The target is a bacterial VOC family protein with this sequence: MAKFAWHDLTVPDADGVKDFYQAVVGWSPQPLNMGDYDDYVMSDGEEPVAGVCHNRGSNASLPPVWLVYIEVENVDVAIAACEANGGEKISQIFSSGESRYCVLKDPAGAAFAVSGK

The starting design is a 66-residue minibinder: DEEEEEEMEEIIEEIAEQFEEEDQEAVKKFFRKFLERLRKRGIKVGNKGVLVFLKRKGLKYLEQNQ

A model of the two together, with the target as the first chain:
Amino acid sequence: MAKFAWHDLTVPDADGVKDFYQAVVGWSPQPLNMGDYDDYVMSDGEEPVAGVCHNRGSNASLPPVWLVYIEVENVDVAIAACEANGGEKISQIFSSGESRYCVLKDPAGAAFAVSGK
Amino acid sequence: DEEEEEEMEEIIEEIAEQFEEEDQEAVKKFFRKFLERLRKRGIKVGNKGVLVFLKRKGLKYLEQNQ
Repeated sequence: MAKFAWHDLTVPDADGVKDFYQAVVGWSPQPLNMGDYDDYVMSDGEEPVAGVCHNRGSNASLPPVWLVYIEVENVDVAIAACEANGGEKISQIFSSGESRYCVLKDPAGAAFAVSGK
Repeated sequence: DEEEEEEMEEIIEEIAEQFEEEDQEAVKKFFRKFLERLRKRGIKVGNKGVLVFLKRKGLKYLEQNQ
């Protein structure tokens, strides 16, 4: 079973940053129109590989680092295990349809996200 | 191409069913516009990560445009 569902970056200026990654690593930005701004899915040829997003609204608290989204069965259980093992919760729990996600830090200070029920 | 288009429409319907009935047409237009762009550019539309990403963005899109 795949453990990493997605990778994305949330930053103040996704327009500039998607150009940065195109120049540095050759990814092609595919705009996703969110209304008066775009977020981006980056592709490597035929393969979509990552998201580059603005930190608007509820995403304003997300750290500007590449987040991996790791699938878990239950977000509350993962948060409790994280805190019991020297990590910490650094965002609220977000809902996305039937799924939830939350940004955490491990004991070394590395940020990641869990997604699940 | 016809087969890929049918697959895309099936995906759109499945994702949209997870939204409130009154929002389903708006969110389908949001998904279709982006996925059709990927398809026309030869980029895979059935990537599981992209679909998870789109569900998150669909909710945010609806919140911002209400």

The site is a stretch of the target's β-strands and their adjoining loops. Target Trp6, Leu32, Met34, Val41, Pro48, Gly51 and Cys53 form a largely nonpolar surface, bordered by Gln30 and the acidic Asp8, Asp39 and Glu47. The binder covers it with helix 2, helix 3 and the loop between them. All structures and binding outcomes here are computed predictions, untested by experiment. Each mutant is made from, and compared with, the best design so far, which I call the template.

Gly42Tyr, in the binder's loop between helices 2 and 3, is predicted to be strongly deleterious. The glycine only grazes target Glu46, and the mutant cannot be placed reliably on the target, so there are no new contacts to interpret. The loop may accommodate tyrosine poorly, but that is conjecture. The starting design remains the template.

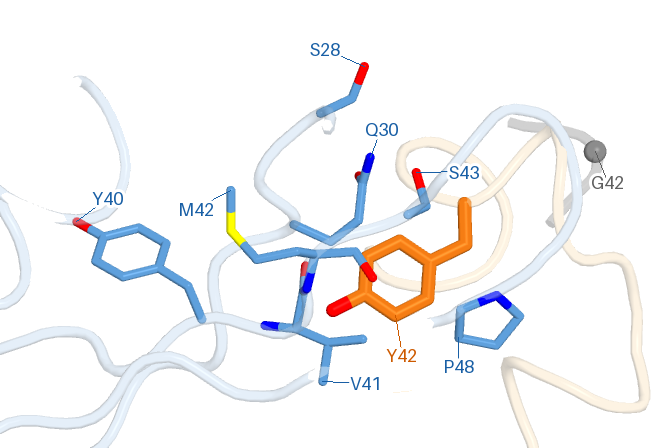
Gly42Tyr laid onto the template's pose, with the old residue in gray, the new in orange, and target Ser28, Gln30, Ser43, Pro48 and their neighbors in blue. Throughout, dashed lines are the polar contacts of just the one model drawn; the text goes by what most predictions agree on, which may be fewer bonds.

Arg41Thr, in helix 2, is predicted to be neutral. The arginine hydrogen-bonds to target Gln30, which the shorter threonine hardly reaches. Either that bond is worth little, or new contacts from binder Gln18 and Phe19 around target Ser96 and Ser99 make up for it. The replacement is not kept.

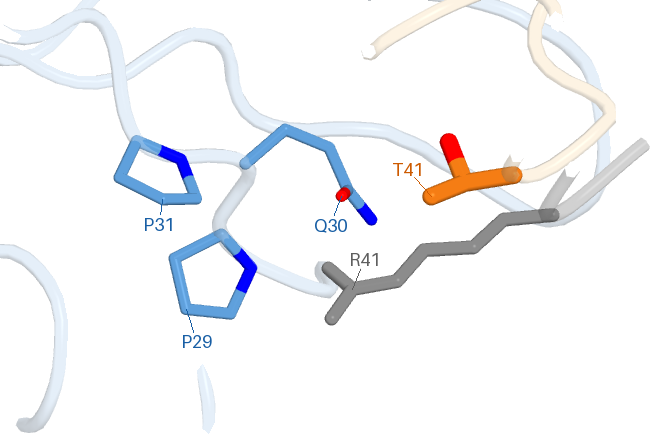
Arg41Thr beside target Pro29, Gln30 and Pro31.

Gln18Arg/Phe30Trp/Lys57Trp, with a replacement in each helix, is predicted to bind much more weakly. Binder Arg18 makes backbone hydrogen bonds with target Glu98 and Ser99, while Trp30 keeps the phenylalanine's contact with target Leu32 but loses Met34. Binder Trp57 spreads across the nonpolar surface, yet offers only a hydrogen bond to target Asp39, where the lysine makes a salt bridge. The lost charge pair is a plausible cause, though the replacements cannot be separated.

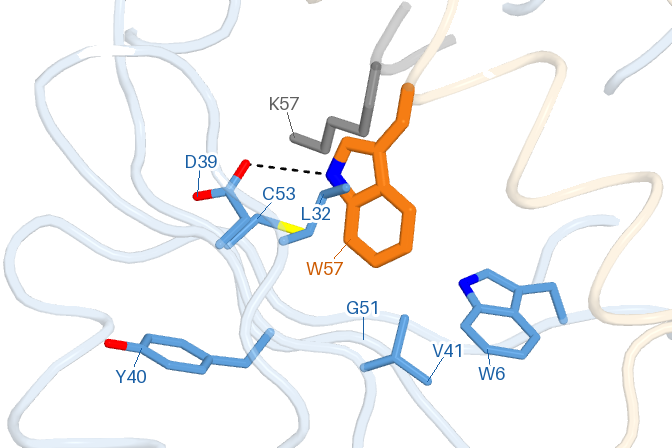
Lys57Trp among target Trp6, Leu32, Asp39, Val41 and Cys53.

The helix 3 mutant Lys57Leu/Lys60Arg/Gln64Ala is expected to be a weaker binder. Leu57 still lies against target Leu32 and Met34 but cannot pair with Asp39. Binder Arg60 takes over that salt bridge, giving up the lysine's hydrogen bonds to target Ser58 and the backbone of target Arg56. Ala64 loses the glutamine's bonds to target Met34 and Tyr37. Moving the charge pair apparently does not cover the combined losses.

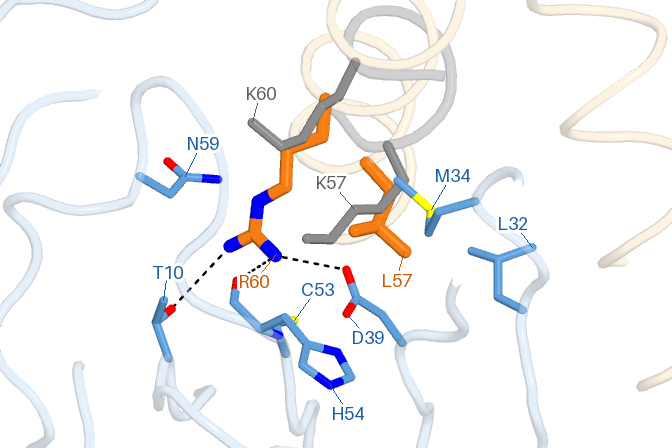
Lys57Leu and Lys60Arg with target Leu32, Met34, Asp39, His54 and Asn59.

Ile43His/Gly49Trp/Arg56Ser is predicted to be highly deleterious. In the binder's loop, His43 retains target Gln30 but trades the isoleucine's packing against Ser43 and Pro48 for Glu46. In helix 3, Trp49 adds contact with target Ala5 and Trp6, while Ser56 loses the salt bridge to target Asp8 and the hydrogen bond to Tyr69. Any of these could contribute, and the added aromatic surface does not rescue the mutant.

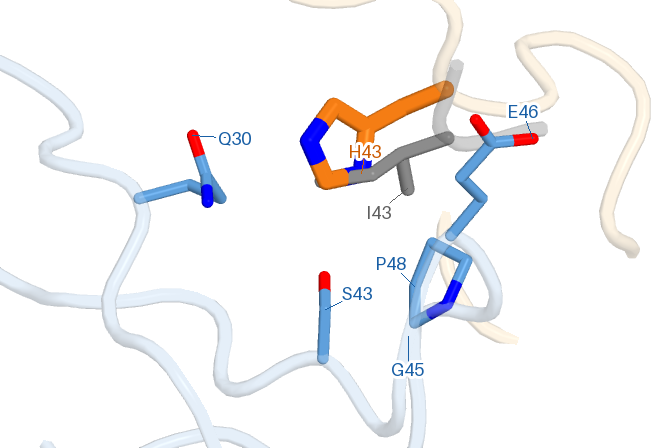
Ile43His near target Gln30, Ser43, Glu46 and Pro48.

Phe34Ala/Phe53Leu/Lys55Ser is predicted to bind more weakly. In helix 2, Phe34 covers target Gln30, Pro31, Leu32 and Val41, whereas alanine merely brushes Leu32. In helix 3, Phe53 spans target Trp6, Val41, Gly51 and Cys53, and leucine keeps only Trp6. Binder position 55 has little contact either way, so I suspect the missing rings, without being able to divide the cost between them.

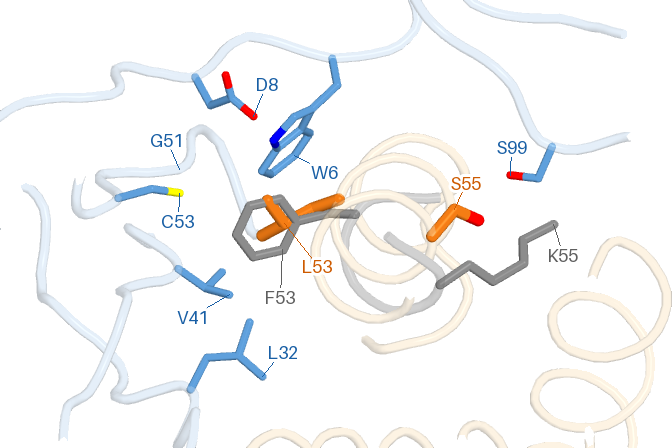
Phe53Leu and Lys55Ser with target Trp6, Val41, Gly51, Cys53 and Ser99.

For Arg37Tyr/Lys44Asn/Arg56Ile, predicted binding is about the same, and the template stays. Binder Tyr37, in helix 2, rests on target Gln30 as well as the Pro31 that arginine touches. Asn44 preserves the loop's backbone bond to target Glu46 and replaces the salt bridge to Glu47 with a hydrogen bond. Ile56 loses the pairing with target Asp8 but still packs against Tyr69 and Tyr101. Both salt bridges seem dispensable in this combination, although gains and losses may be cancelling.

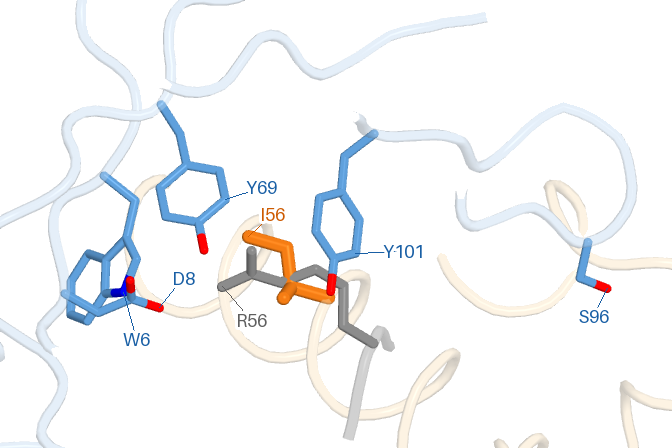
Arg56Ile beside target Asp8, Tyr69 and Tyr101.

Phe53Val alone is expected to give a far weaker binder. Valine touches target Trp6 but no longer reaches Val41, Gly51 or Cys53, and the neighboring binder residues Val50 and Leu54 lose their contacts with target Trp6 and Leu32, respectively. This isolates position 53. The broad phenyl ring probably fills the space over target Gly51, which has no side chain, and a short, β-branched residue is also less suited to a helix.

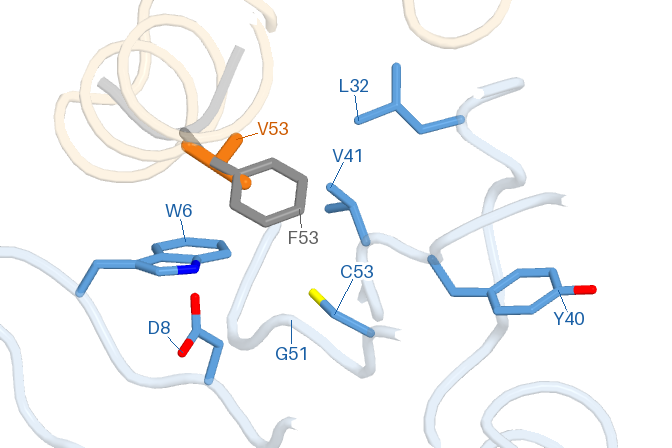
Phe53Val facing target Trp6, Val41, Gly51 and Cys53.

Val50Leu, in helix 3, is predicted to be beneficial. Leucine keeps the valine's contacts with target Trp6 and Pro48 and extends to Val41. One extra carbon seems to fill this nonpolar space more completely, and leucine's preference for helices may help. Elsewhere, binder Arg37 gains a hydrogen bond to the backbone of target Pro31, and binder Arg56 loses its bond to target Tyr69. This mutant becomes the template.

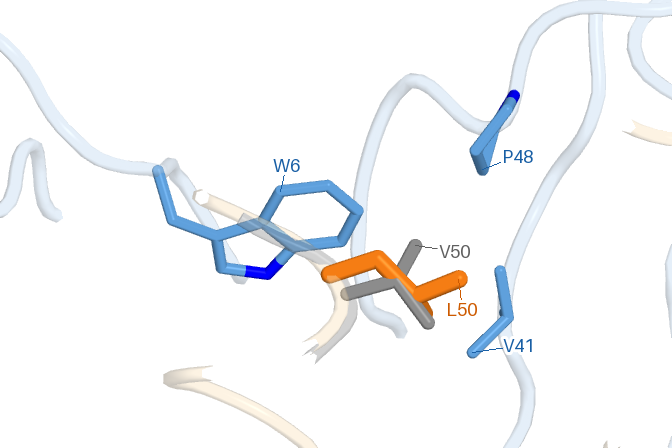
Val50Leu with target Trp6, Val41 and Pro48.

Glu63Lys, near the end of helix 3, is predicted to be deleterious. Neither side chain has a persistent contact with the target, so the contacts do not explain the result. Reversing the charge might disturb electrostatics within the binder's own helix.

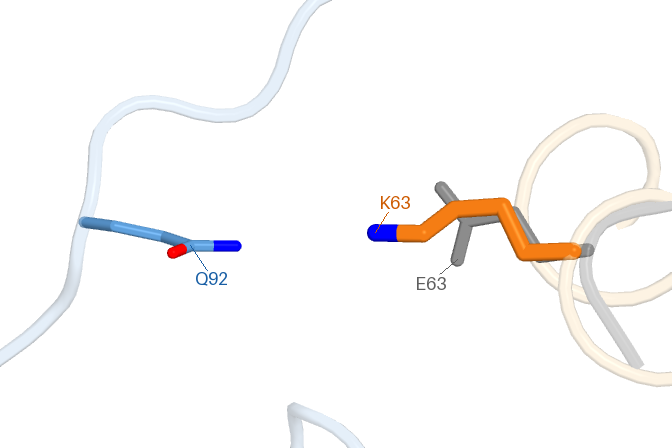
Glu63Lys with target Gln92.

Ile43Val is predicted to leave binding essentially unchanged. The smaller residue keeps the binder's loop against target Ser43 and Pro48 while letting go of Gln30. That last contact appears to matter little when an aliphatic side chain still covers the others. The template retains isoleucine.

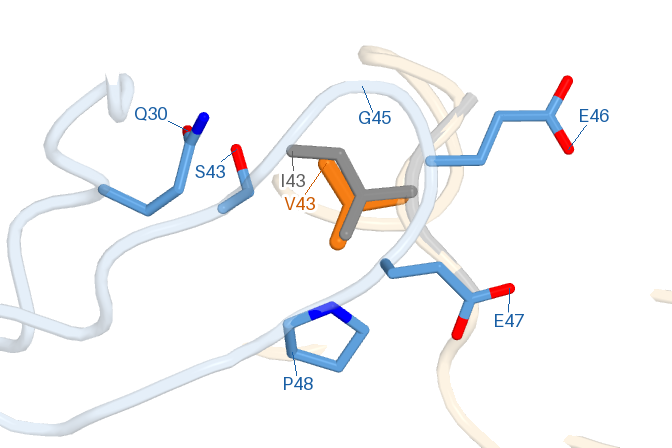
Ile43Val among target Gln30, Ser43, Glu46 and Pro48.

With Lys57Phe, the design is predicted to bind far more weakly. The ring lies against target Leu32, Met34 and Asp39, but the salt bridge and the Cys53 contact are gone. Binder Lys60 pairs with target Asp39 instead and loses its bond to the backbone of target Arg56. Lysine probably suits position 57 because its methylenes cover nonpolar surface while its amine meets the carboxylate. The earlier tryptophan and leucine mutants fit that reading.

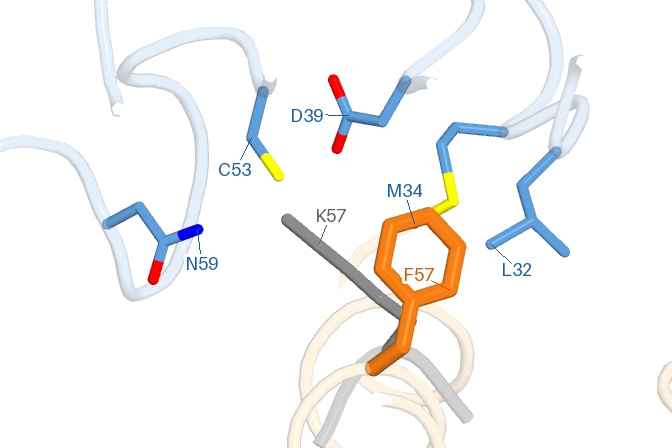
Lys57Phe beside target Leu32, Met34, Asp39 and Cys53.

Gly42His is predicted to be neutral and is not carried forward. Like glycine, histidine makes only glancing contact with target Glu46. This loop position therefore does not seem to require glycine or to exclude every ring, and the contacts leave the contrast with tyrosine unexplained.

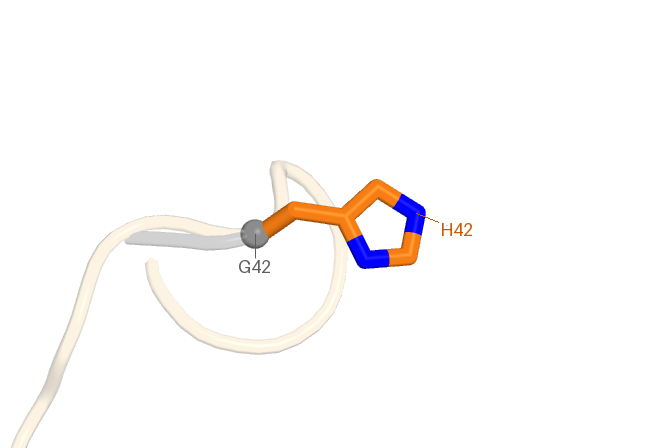
Gly42His, with no target residue near enough to be drawn.

Gly42Ile/Leu50Phe/Tyr61Phe is expected to be a much weaker binder. Ile42 now presses on target Glu46, Phe50 keeps target Val41 and Pro48 but loses Trp6, and Phe61, in helix 3, largely withdraws from target Met34. The whole binder shifts, and its Phe34 comes away from target Gln30 and Val41. A ring at position 50 may be too bulky for the space leucine fills, though the other replacements could also be responsible.

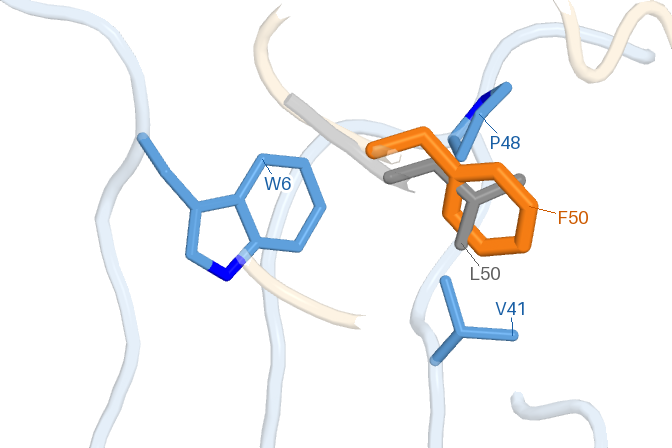
Leu50Phe with target Trp6, Val41 and Pro48.

Arg37Tyr/Leu59Ser/Gln64Asp is predicted to bind more tightly. Binder Tyr37 exchanges the arginine's bond to the backbone of target Pro31 for packing against Gln30 and Pro31 and a hydrogen bond to Gln30. In helix 3, Leu59 only skims target Ser95 and Ser96, whereas the small, polar serine hydrogen-bonds to the backbone of Ser95 and Gly97. Binder Asp64 keeps a hydrogen bond to the target's own Tyr37 but loses the one to Met34. The serine is an attractive explanation, since Arg37Tyr also appears in a neutral mutant, but no replacement here is tested alone. All three enter the template.

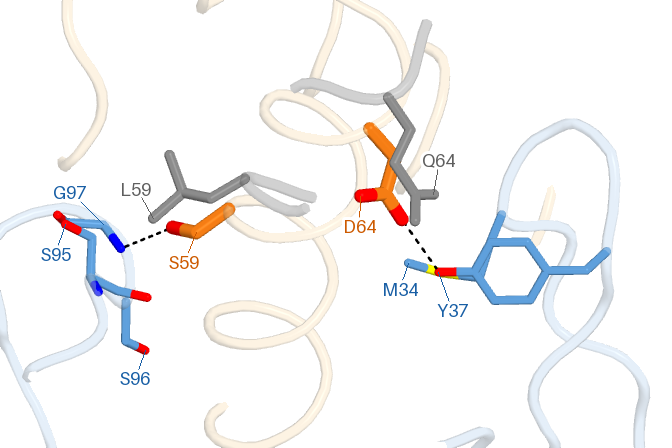
Leu59Ser and Gln64Asp with target Met34, Tyr37, Ser95, Ser96 and Gly97.

Ile43Lys/Gly49Tyr/Leu54Glu is predicted to be severely deleterious. In the template, Ile43 sits against target Gln30, Ser43 and Pro48, Gly49 just meets target Trp6, and Leu54 rests on target Leu32. The mutant has no dependable bound arrangement, so its contacts are unknown. Putting charges at two packing positions and bulk beside Trp6 could well disrupt the interface, but the individual effects are unresolved.

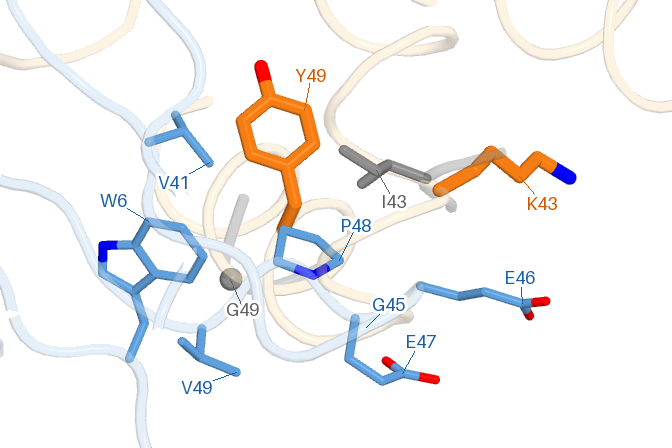
Ile43Lys and Gly49Tyr laid onto the template's pose, near target Trp6, Val41, Glu46 and Pro48.

The best design overall is Arg37Tyr/Val50Leu/Leu59Ser/Gln64Asp, which has a confidently modelled interface and is predicted to bind much more tightly than the starting design. Its sequence is: DEEEEEEMEEIIEEIAEQFEEEDQEAVKKFFRKFLEYLRKRGIKVGNKGLLVFLKRKGSKYLEDNQ

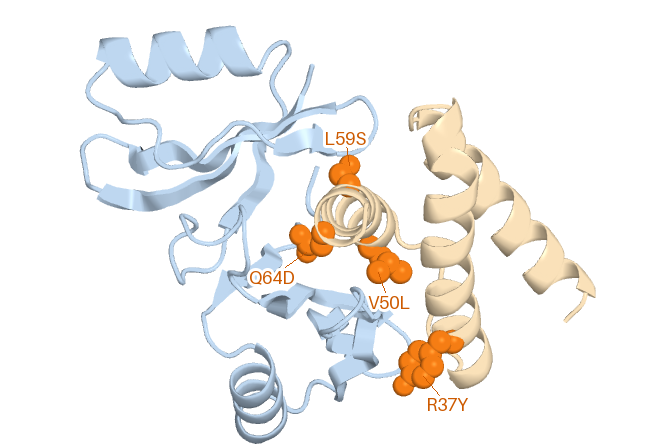
The final complex, with the target in pale blue, the binder in pale orange, and the side chains of Arg37Tyr/Val50Leu/Leu59Ser/Gln64Asp as orange spheres.

Against this target, the predictions favor a closely fitted nonpolar center carried by binder helix 3. The clearest preferences, each supported by a single replacement, are phenylalanine at 53 over target Trp6, Val41, Gly51 and Cys53; leucine at 50 against target Trp6, Val41 and Pro48; and lysine at 57, crossing target Leu32 and Met34 to pair with Asp39. Around them, the favored design keeps binder Phe30, Phe34 and Leu54 against target Leu32, and an aliphatic residue at 43, where isoleucine and valine serve about equally. At the rim, binder Tyr37, Ser59 and Asp64 are favored as a set, all making hydrogen bonds, while positions 41, 44 and 56 can give up their charge in at least some settings.

The predictions argue against shrinking binder Phe53, putting an uncharged hydrophobe at 57, tyrosine at 42 or lysine at 63. With less certainty, because the evidence comes from combined replacements, they also disfavor alanine at 34, aromatic rings at 49 or 50, and polar or charged residues at 43 and 54.